User: What is the target, and where does the binder sit?

Reply: The target is a bacterial C40 family peptidase, possibly a single domain of it. The binder, a nanobody, covers a site made of strands, loops and a helical patch.

User: Here is the target: MRQKAASSLTLQQCRINLPRTAQQQYDVTQHIPLSEAQAGDLVFFHSTYNAGSYITHVGIYLGNNRMFHAGDPIGYADLTSPYWQQHLVGAGRIKQ

And the starting nanobody: EVQLVESGGGLVQAGGSLRLSCVASGITYSSYWMAWYRQPPGNERDWVATIAGDVPVYADSVKGRFTVSRDNAKNTLYLQMNSLEPEDTATYYCWDFDNPIWGQGTLVTVSS

Predicted starting complex, target first:
């Protein structure tokens, strides 16, 4: 029998922050520059930690160089900050 | 494999309300990050709302009128739509970011 508590590793593996999951979203979205992104598009980053994939982090673009992301902690970020600028790959729009 | 089934659409007069459901089945893990999109007839798919964990985020066009929520025990995502306008007419789709597939959608038609 599967249990939610006993499956905490499975829940962690399903989190959007996992490199596999962030990379999957990158692979299935239409890539666009941040300057063309609209609220609701995803934004992607590299090298936010040492991982075996190109994409390591993803957030939801909110417009006006802001994103919401399920980071640690969960919250909002200003994409003009030097940290996020250094790691920015671009945006992605979910295809039809 | 995950299947997403949207339901709850229909015809409603402007000013009315509807609640949409999206049931995720055929999978044994919880989705953390889910969203609603809508596709007006003949147009591209537009983002409506996202819920990450328990935190909702909305497109400006629906903020204050729509509420996204979920019941993880039932693997169900909800969209409560109030104060509907004709411009809300669209096929509504849910999206599971942990298993990126589209469902069939559910049609909402708002008459003036």
């Amino acid at each position: 029998m599967r249990q939610k508590a006993a499956s905490s590793l499975t829940l962690q593996q399903c989190r959007i922050n996992l490199p596999r999951t962030a990379q999957q979203q990158y692979d299935v979205t239409q890539h666009i520059p941040l300057s063309e992104a609209q609220a609701g598009d995803l934004v992607f980053f590299h090298s936010t930690y040492n991982a075996g994939s190109y994409i390591t982090h993803v957030g939801i673009y909110l417009g006006n160089n802001r994103m919401f992301h399920a980071g640690d902690p969960i919250g909002y970020a200003d994409l003009t900050s030097p940290y996020w600028q250094q790691h920015l790959v671009g945006a992605g729009r979910i295809k039809q | 494999e995950v299947q997403l089934v949207e339901s709850g659409g229909g015809l409603v007069q402007a000013g009315g309300s509807l609640r949409l459901s999206c049931v995720a089945s055929g999978i044994t893990y919880s989705s953390y990050w889910m969203a609603w999109y809508r596709q007006p007839p003949g147009n591209e798919r537009d983002w409506v709302a996202t819920i990450a964990g328990d935190v909702p985020v909305y497109a400006d066009s629906v903020k204050g009128r729509f509420t996204v929520s979920r019941d993880n025990a039932k693997n169900t995502l909800y969209l409560q739509m109030n104060s509907l306008e004709p411009e809300d007419t669209a096929t509504y789709y849910c999206w599971d970011f942990d298993n990126p597939i589209w469902g069939q959608g559910t049609l909402v038609t708002v008459s003036s």

How do they meet?

Reply: Binder W33 in CDR1 and T50, V55 and V57 in CDR2 lie against the strands around target I60 and F68. Framework Y37 and W102 join CDR3 residues W95 and F97 around target I94. Numbering is sequential along each chain, not an antibody scheme. The structures are modelled, so every effect on binding is a prediction, not a measurement.

User: What would you expect D54S to do to the strength of binding, if anything?

Reply: It is predicted to strengthen it. Neither aspartate nor serine at this CDR2 position keeps a steady contact with the target, so the contacts don't explain the gain. This mutant becomes the incumbent, the best design so far, on which further mutations are made.

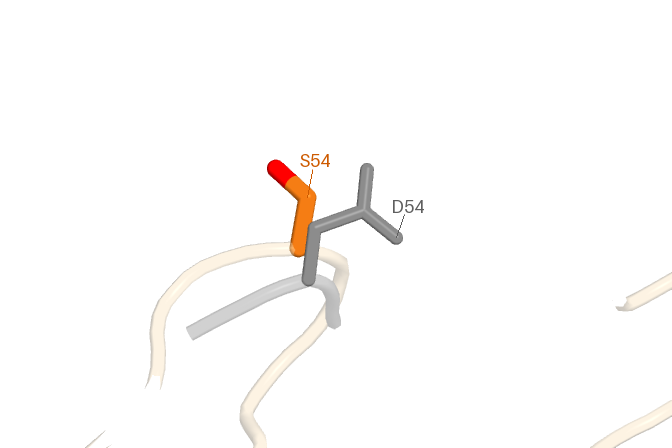
Binder D54S, with the old side chain gray and the new one orange; target residues, blue in the close-ups, are too distant to be drawn here. Each close-up shows one of several predicted models, with close polar atoms joined by dashes; the text counts only contacts that most of the models share.

User: Would W33M be a gain or a loss for binding?

Reply: A predicted loss. Binder W33 rests against target M1, I60 and A70, whereas methionine reaches only target I16. Contacts appear elsewhere, but binder F97 loses target I94. A slender chain probably cannot cover the surface that the broad ring does, so W33 stays.

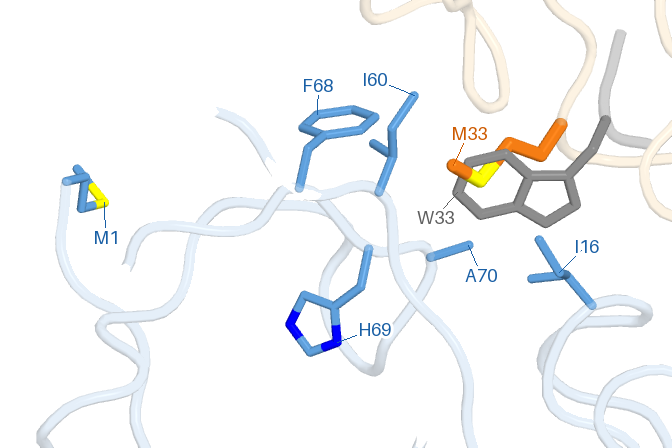
Binder W33M with target I16, I60, F68 and A70.

User: Tell me if G26T+V57N compromises binding.

Reply: Yes, severely, in the prediction. In the incumbent, G26 has no lasting target contact, while V57 lies against target F68. The mutant has no reliable pose, so its contacts are unknown. Polar asparagine may suit that aromatic neighbor poorly, though replacing glycine could also strain CDR1. Neither mutation is kept.

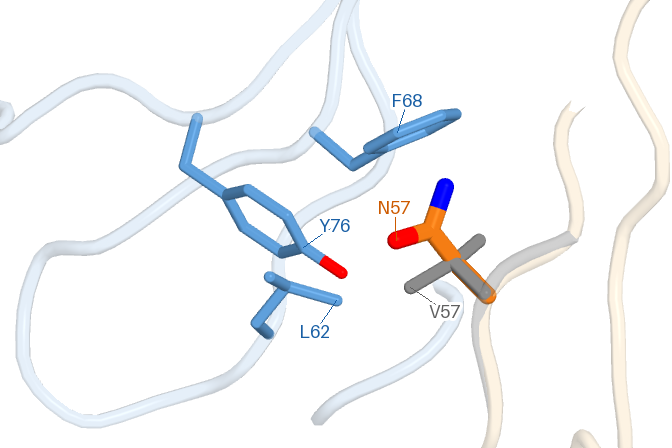
Binder V57N, laid onto the incumbent's pose, beside target L62, F68 and Y76.

User: Does V55R reduce binding to the target?

Reply: Yes, predicted binding falls sharply. Binder V55 nestles against target F68 and I74, and with arginine the nanobody cannot be placed confidently. A long, charged side chain is plausibly hard to accommodate on this hydrophobic patch. V55 stays.

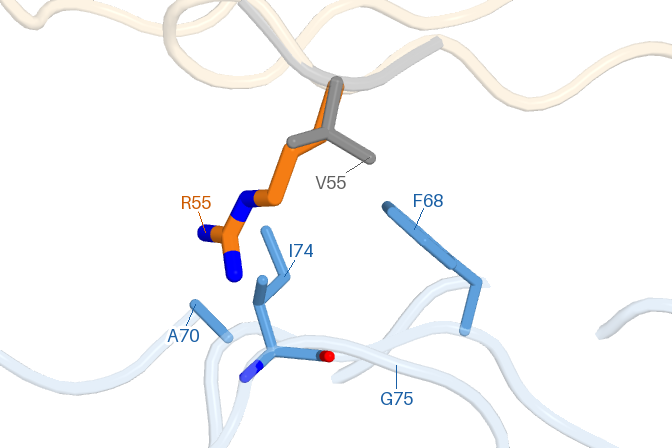
Binder V55R, superimposed on the incumbent's pose, with target F68, A70, I74 and G75.

User: Is Y29E+P100L worse at binding than the incumbent?

Reply: No, it's predicted to be better. In CDR1, glutamate gives up the contact that Y29 makes with target R15. In CDR3, leucine keeps proline's contact with target R20 and extends to V28 on the helical patch, while binder W33 gains target V58. The added hydrophobic packing is a plausible cause, but neither mutation is tested alone. Both carry forward.

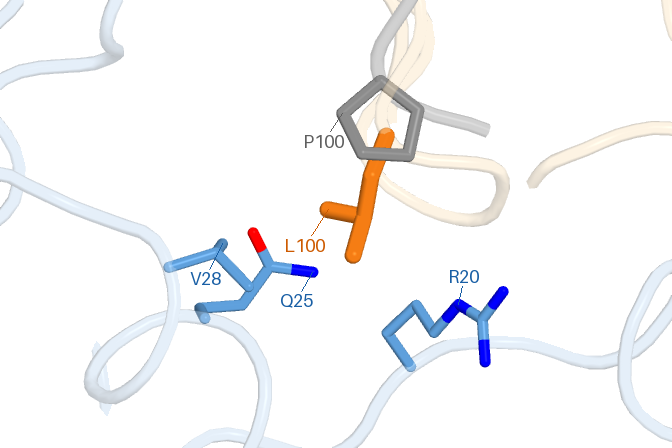
Binder P100L with target R20, Q25 and V28.

User: What would you expect from W95M+D98E?

Reply: Much weaker predicted binding. Methionine still touches target I94, as binder W95 does. Binder D98 has a backbone hydrogen bond with target R20, which glutamate trades for a salt bridge with target R2. The missing ring, the lost bond or both may outweigh that new charge pair. The incumbent stands.

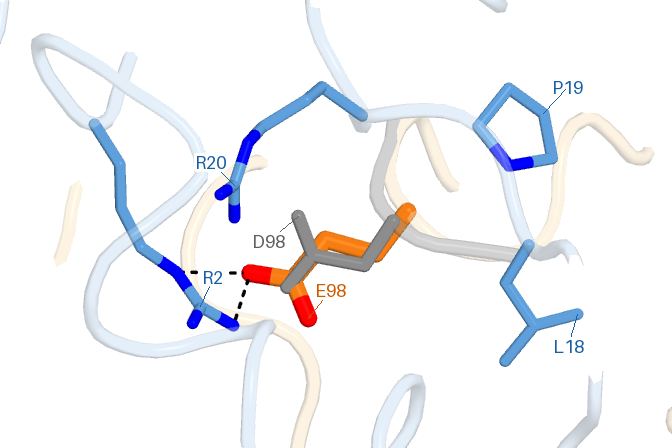
Binder D98E with target R2, L18, P19 and R20.

User: Would W95V+L100F be a gain or a loss?

Reply: A large computed loss. Phenylalanine keeps leucine's contacts with target R20 and V28 and adds Q25. However, valine lacks tryptophan's contact with target I94, and binder F97 loses both its packing and its backbone hydrogen bond with target Q25. Valine may be too short, or the new ring may displace F97. Both mutations are dropped.

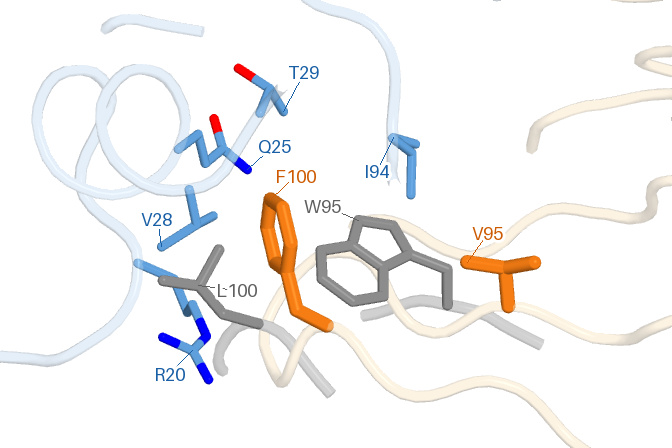
Binder W95V+L100F with target R20, Q25, V28 and I94.

User: Tell me if T50R+F97T compromises binding.

Reply: Yes, it is expected to do so badly. Binder T50 sits against target I60, and binder F97 spans target Q25, L42 and I94. No trustworthy pose emerges for the mutant. Placing a charge beside isoleucine and removing a bridging ring could each be costly, and their effects cannot be separated. T50 and F97 remain.

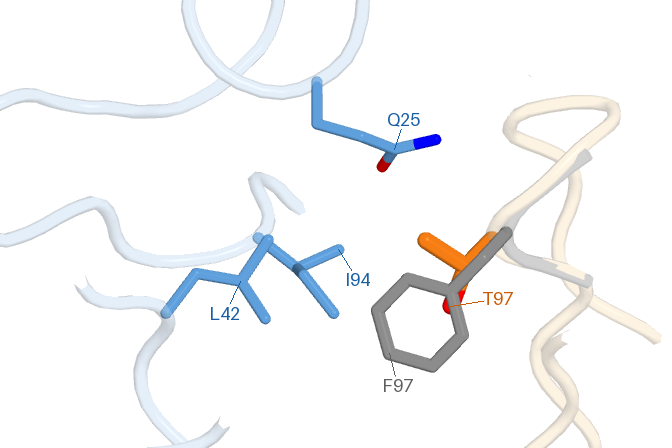
Binder F97T, laid onto the incumbent's pose, with target Q25, L42 and I94.

User: Does E29F+N99S reduce binding?

Reply: No, predicted binding holds about level. Neither position engages the target steadily, before or after. The pose shifts, and binder W33 exchanges target V58 for L18, with no clear benefit. The incumbent is unchanged.

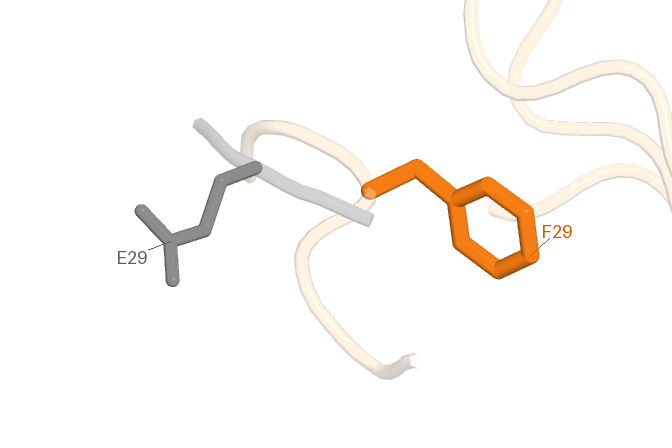
Binder E29F, with the old binder laid onto the new pose and no target residue near enough to draw.

User: Is E29F+A52I worse at binding than the incumbent?

Reply: No, it's modelled as better. Binder A52 only grazes target F68 and I74, while isoleucine settles against F68, H69, A70 and I74. Binder V57 also gains target L62 and Y76, although binder F97 loses its backbone hydrogen bond with target Q25. Position 29 still has no steady contact. Filling spare room beside CDR2 is the likely explanation, though A52I is never tested alone. This mutant becomes the incumbent.

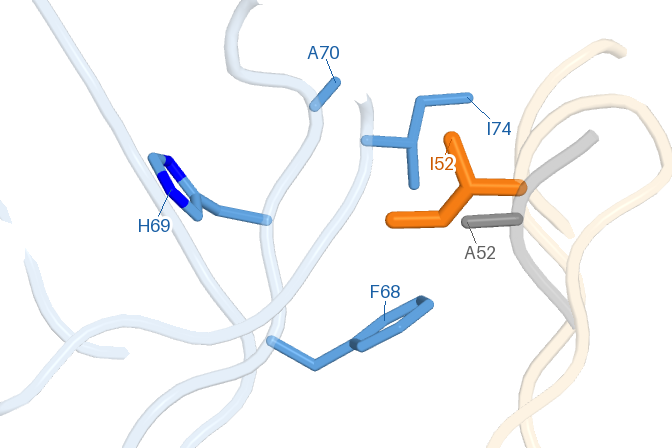
Binder A52I with target F68, H69, A70 and I74.

User: What would you expect I52L+L100P to do to binding?

Reply: Weaken it, by the prediction. Of isoleucine's partners, leucine retains only target F68. Binder L100 lies against target Q24 and V28 in the incumbent, whereas proline merely brushes target R20. Binder F97 regains its hydrogen bond, but thinner packing in both loops apparently matters more. Neither mutation is kept.

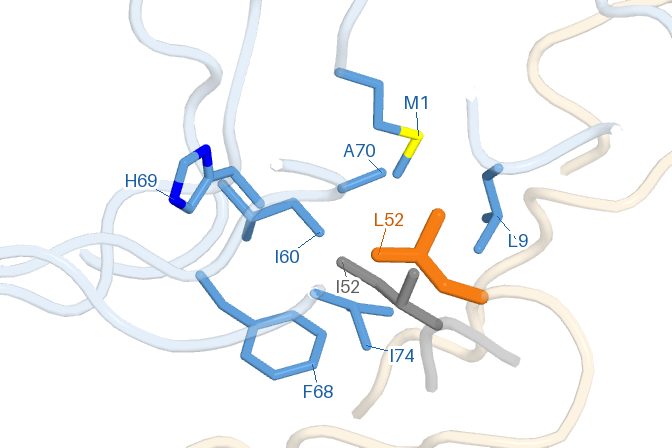
Binder I52L with target I60, F68, H69, A70 and I74.

User: Would I52L+V55M be a gain or a loss?

Reply: Neither one, as computed. Leucine again keeps only target F68, while methionine preserves valine's contacts with target F68 and I74. The pose shifts: binder W33 and F97 gain interactions with target Q25, and contacts with target G40, G59 and Y76 are lost. These exchanges may roughly cancel. The incumbent stays.

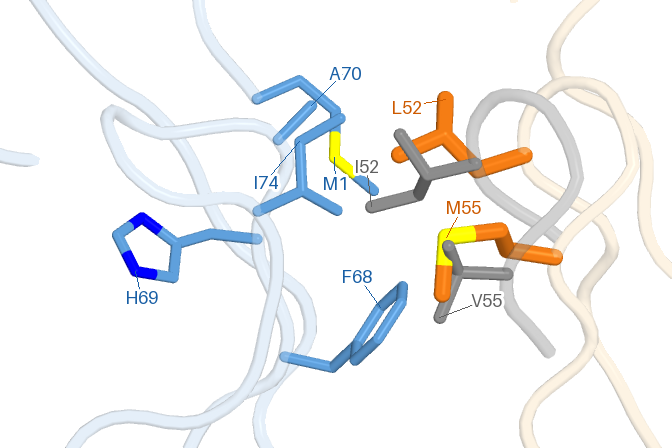
Binder I52L+V55M with target F68, H69, A70 and I74.

User: Tell me if D98F compromises binding.

Reply: No, predicted binding is intact and about the same. Binder D98 has no steady partner in this incumbent, whereas phenylalanine meets target C14, N17, L18 and T21. Despite further gains elsewhere, binder W33 loses target G59, binder F97 loses target L42, and binder Y37 loses its hydrogen bond to target G40. The new patch seems to come at the expense of existing ones, and D98 is retained.

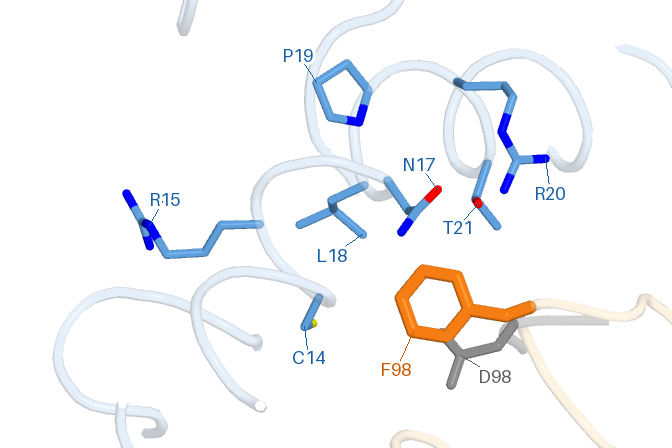
Binder D98F with target C14, N17, L18 and T21.

User: Does Y58S reduce binding?

Reply: No, it is expected to hold. Neither tyrosine nor serine at binder position 58 makes a lasting target contact, which may be why the ring is dispensable. Neighboring V57 loses target L62 at no evident cost. The mutation is not carried forward.

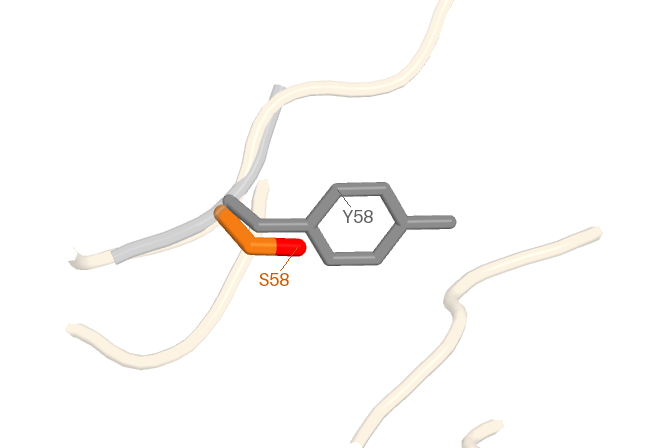
Binder Y58S, with no target residue close enough to show.

User: Is V55L worse at binding than the incumbent?

Reply: Yes, it is predicted to be worse. Leucine touches target F68 and I74 just as valine does, but binder V57 loses target Y76. Methionine is tolerated here alongside I52L, so size alone is an unlikely explanation. Leucine's branching may fit less comfortably near binder I52. V55 stays.

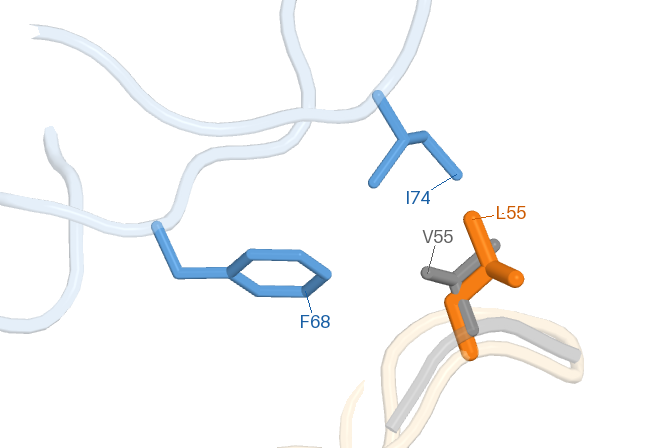
Binder V55L with target F68 and I74.

User: What would you expect Y32H+W95M to do to binding?

Reply: The prediction is that it weakens. Binder Y32 skims target A70 and I74, and histidine has no steady contact. Methionine only grazes target I94, against which binder W95 sits snugly. The pose shifts, and binder W33, Y37 and I52 lose target G59, I94 and H69, respectively. Every mutant replacing W95 fares worse, suggesting that its ring matters, but each also carries another mutation. The incumbent stands.

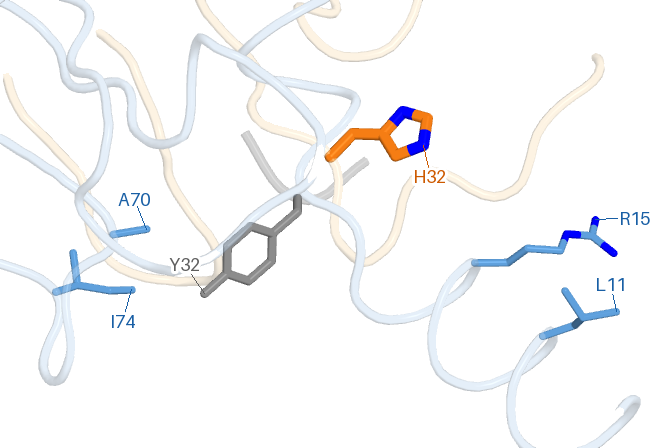
Binder Y32H with target L11, R15, A70 and I74.

User: Which design comes out best overall?

Reply: The one carrying Y29F+A52I+D54S+P100L, which is predicted to bind far better than the start and has a confidently modelled interface.

Its sequence is: EVQLVESGGGLVQAGGSLRLSCVASGITFSSYWMAWYRQPPGNERDWVATIIGSVPVYADSVKGRFTVSRDNAKNTLYLQMNSLEPEDTATYYCWDFDNLIWGQGTLVTVSS

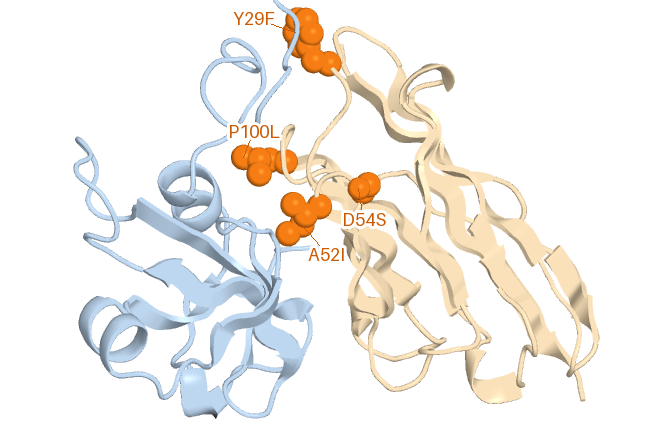
The whole final complex, with the target pale blue, the binder pale orange and the side chains that differ from the start as orange spheres.

User: What does this target want from a binder?

Reply: The predictions favor closely fitted hydrophobic side chains. Around target F68 and I74, that means the compact, branched binder residues I52, V55 and V57. Along the neighboring strand, it means the broad ring of binder W33 over target V58 and G59, with binder W47 and T50 against target I60.

Around target I94, they favor an aromatic cluster of binder Y37, W95, F97 and W102, with Y37 and W102 also hydrogen bonding to the target backbone at G40 and K95. On the helical patch, a medium aliphatic residue, binder L100, reaches target Q24 and V28. The framework roles rest on contacts alone, since no mutant changes them.

The predictions argue against arginine or leucine at binder position 55 and methionine at 33. Less certainly, because the evidence comes from paired mutations, they disfavor shrinking W95 or F97, putting a charge at 50 or making 57 polar. They favor extra contacts chiefly when the existing packing survives.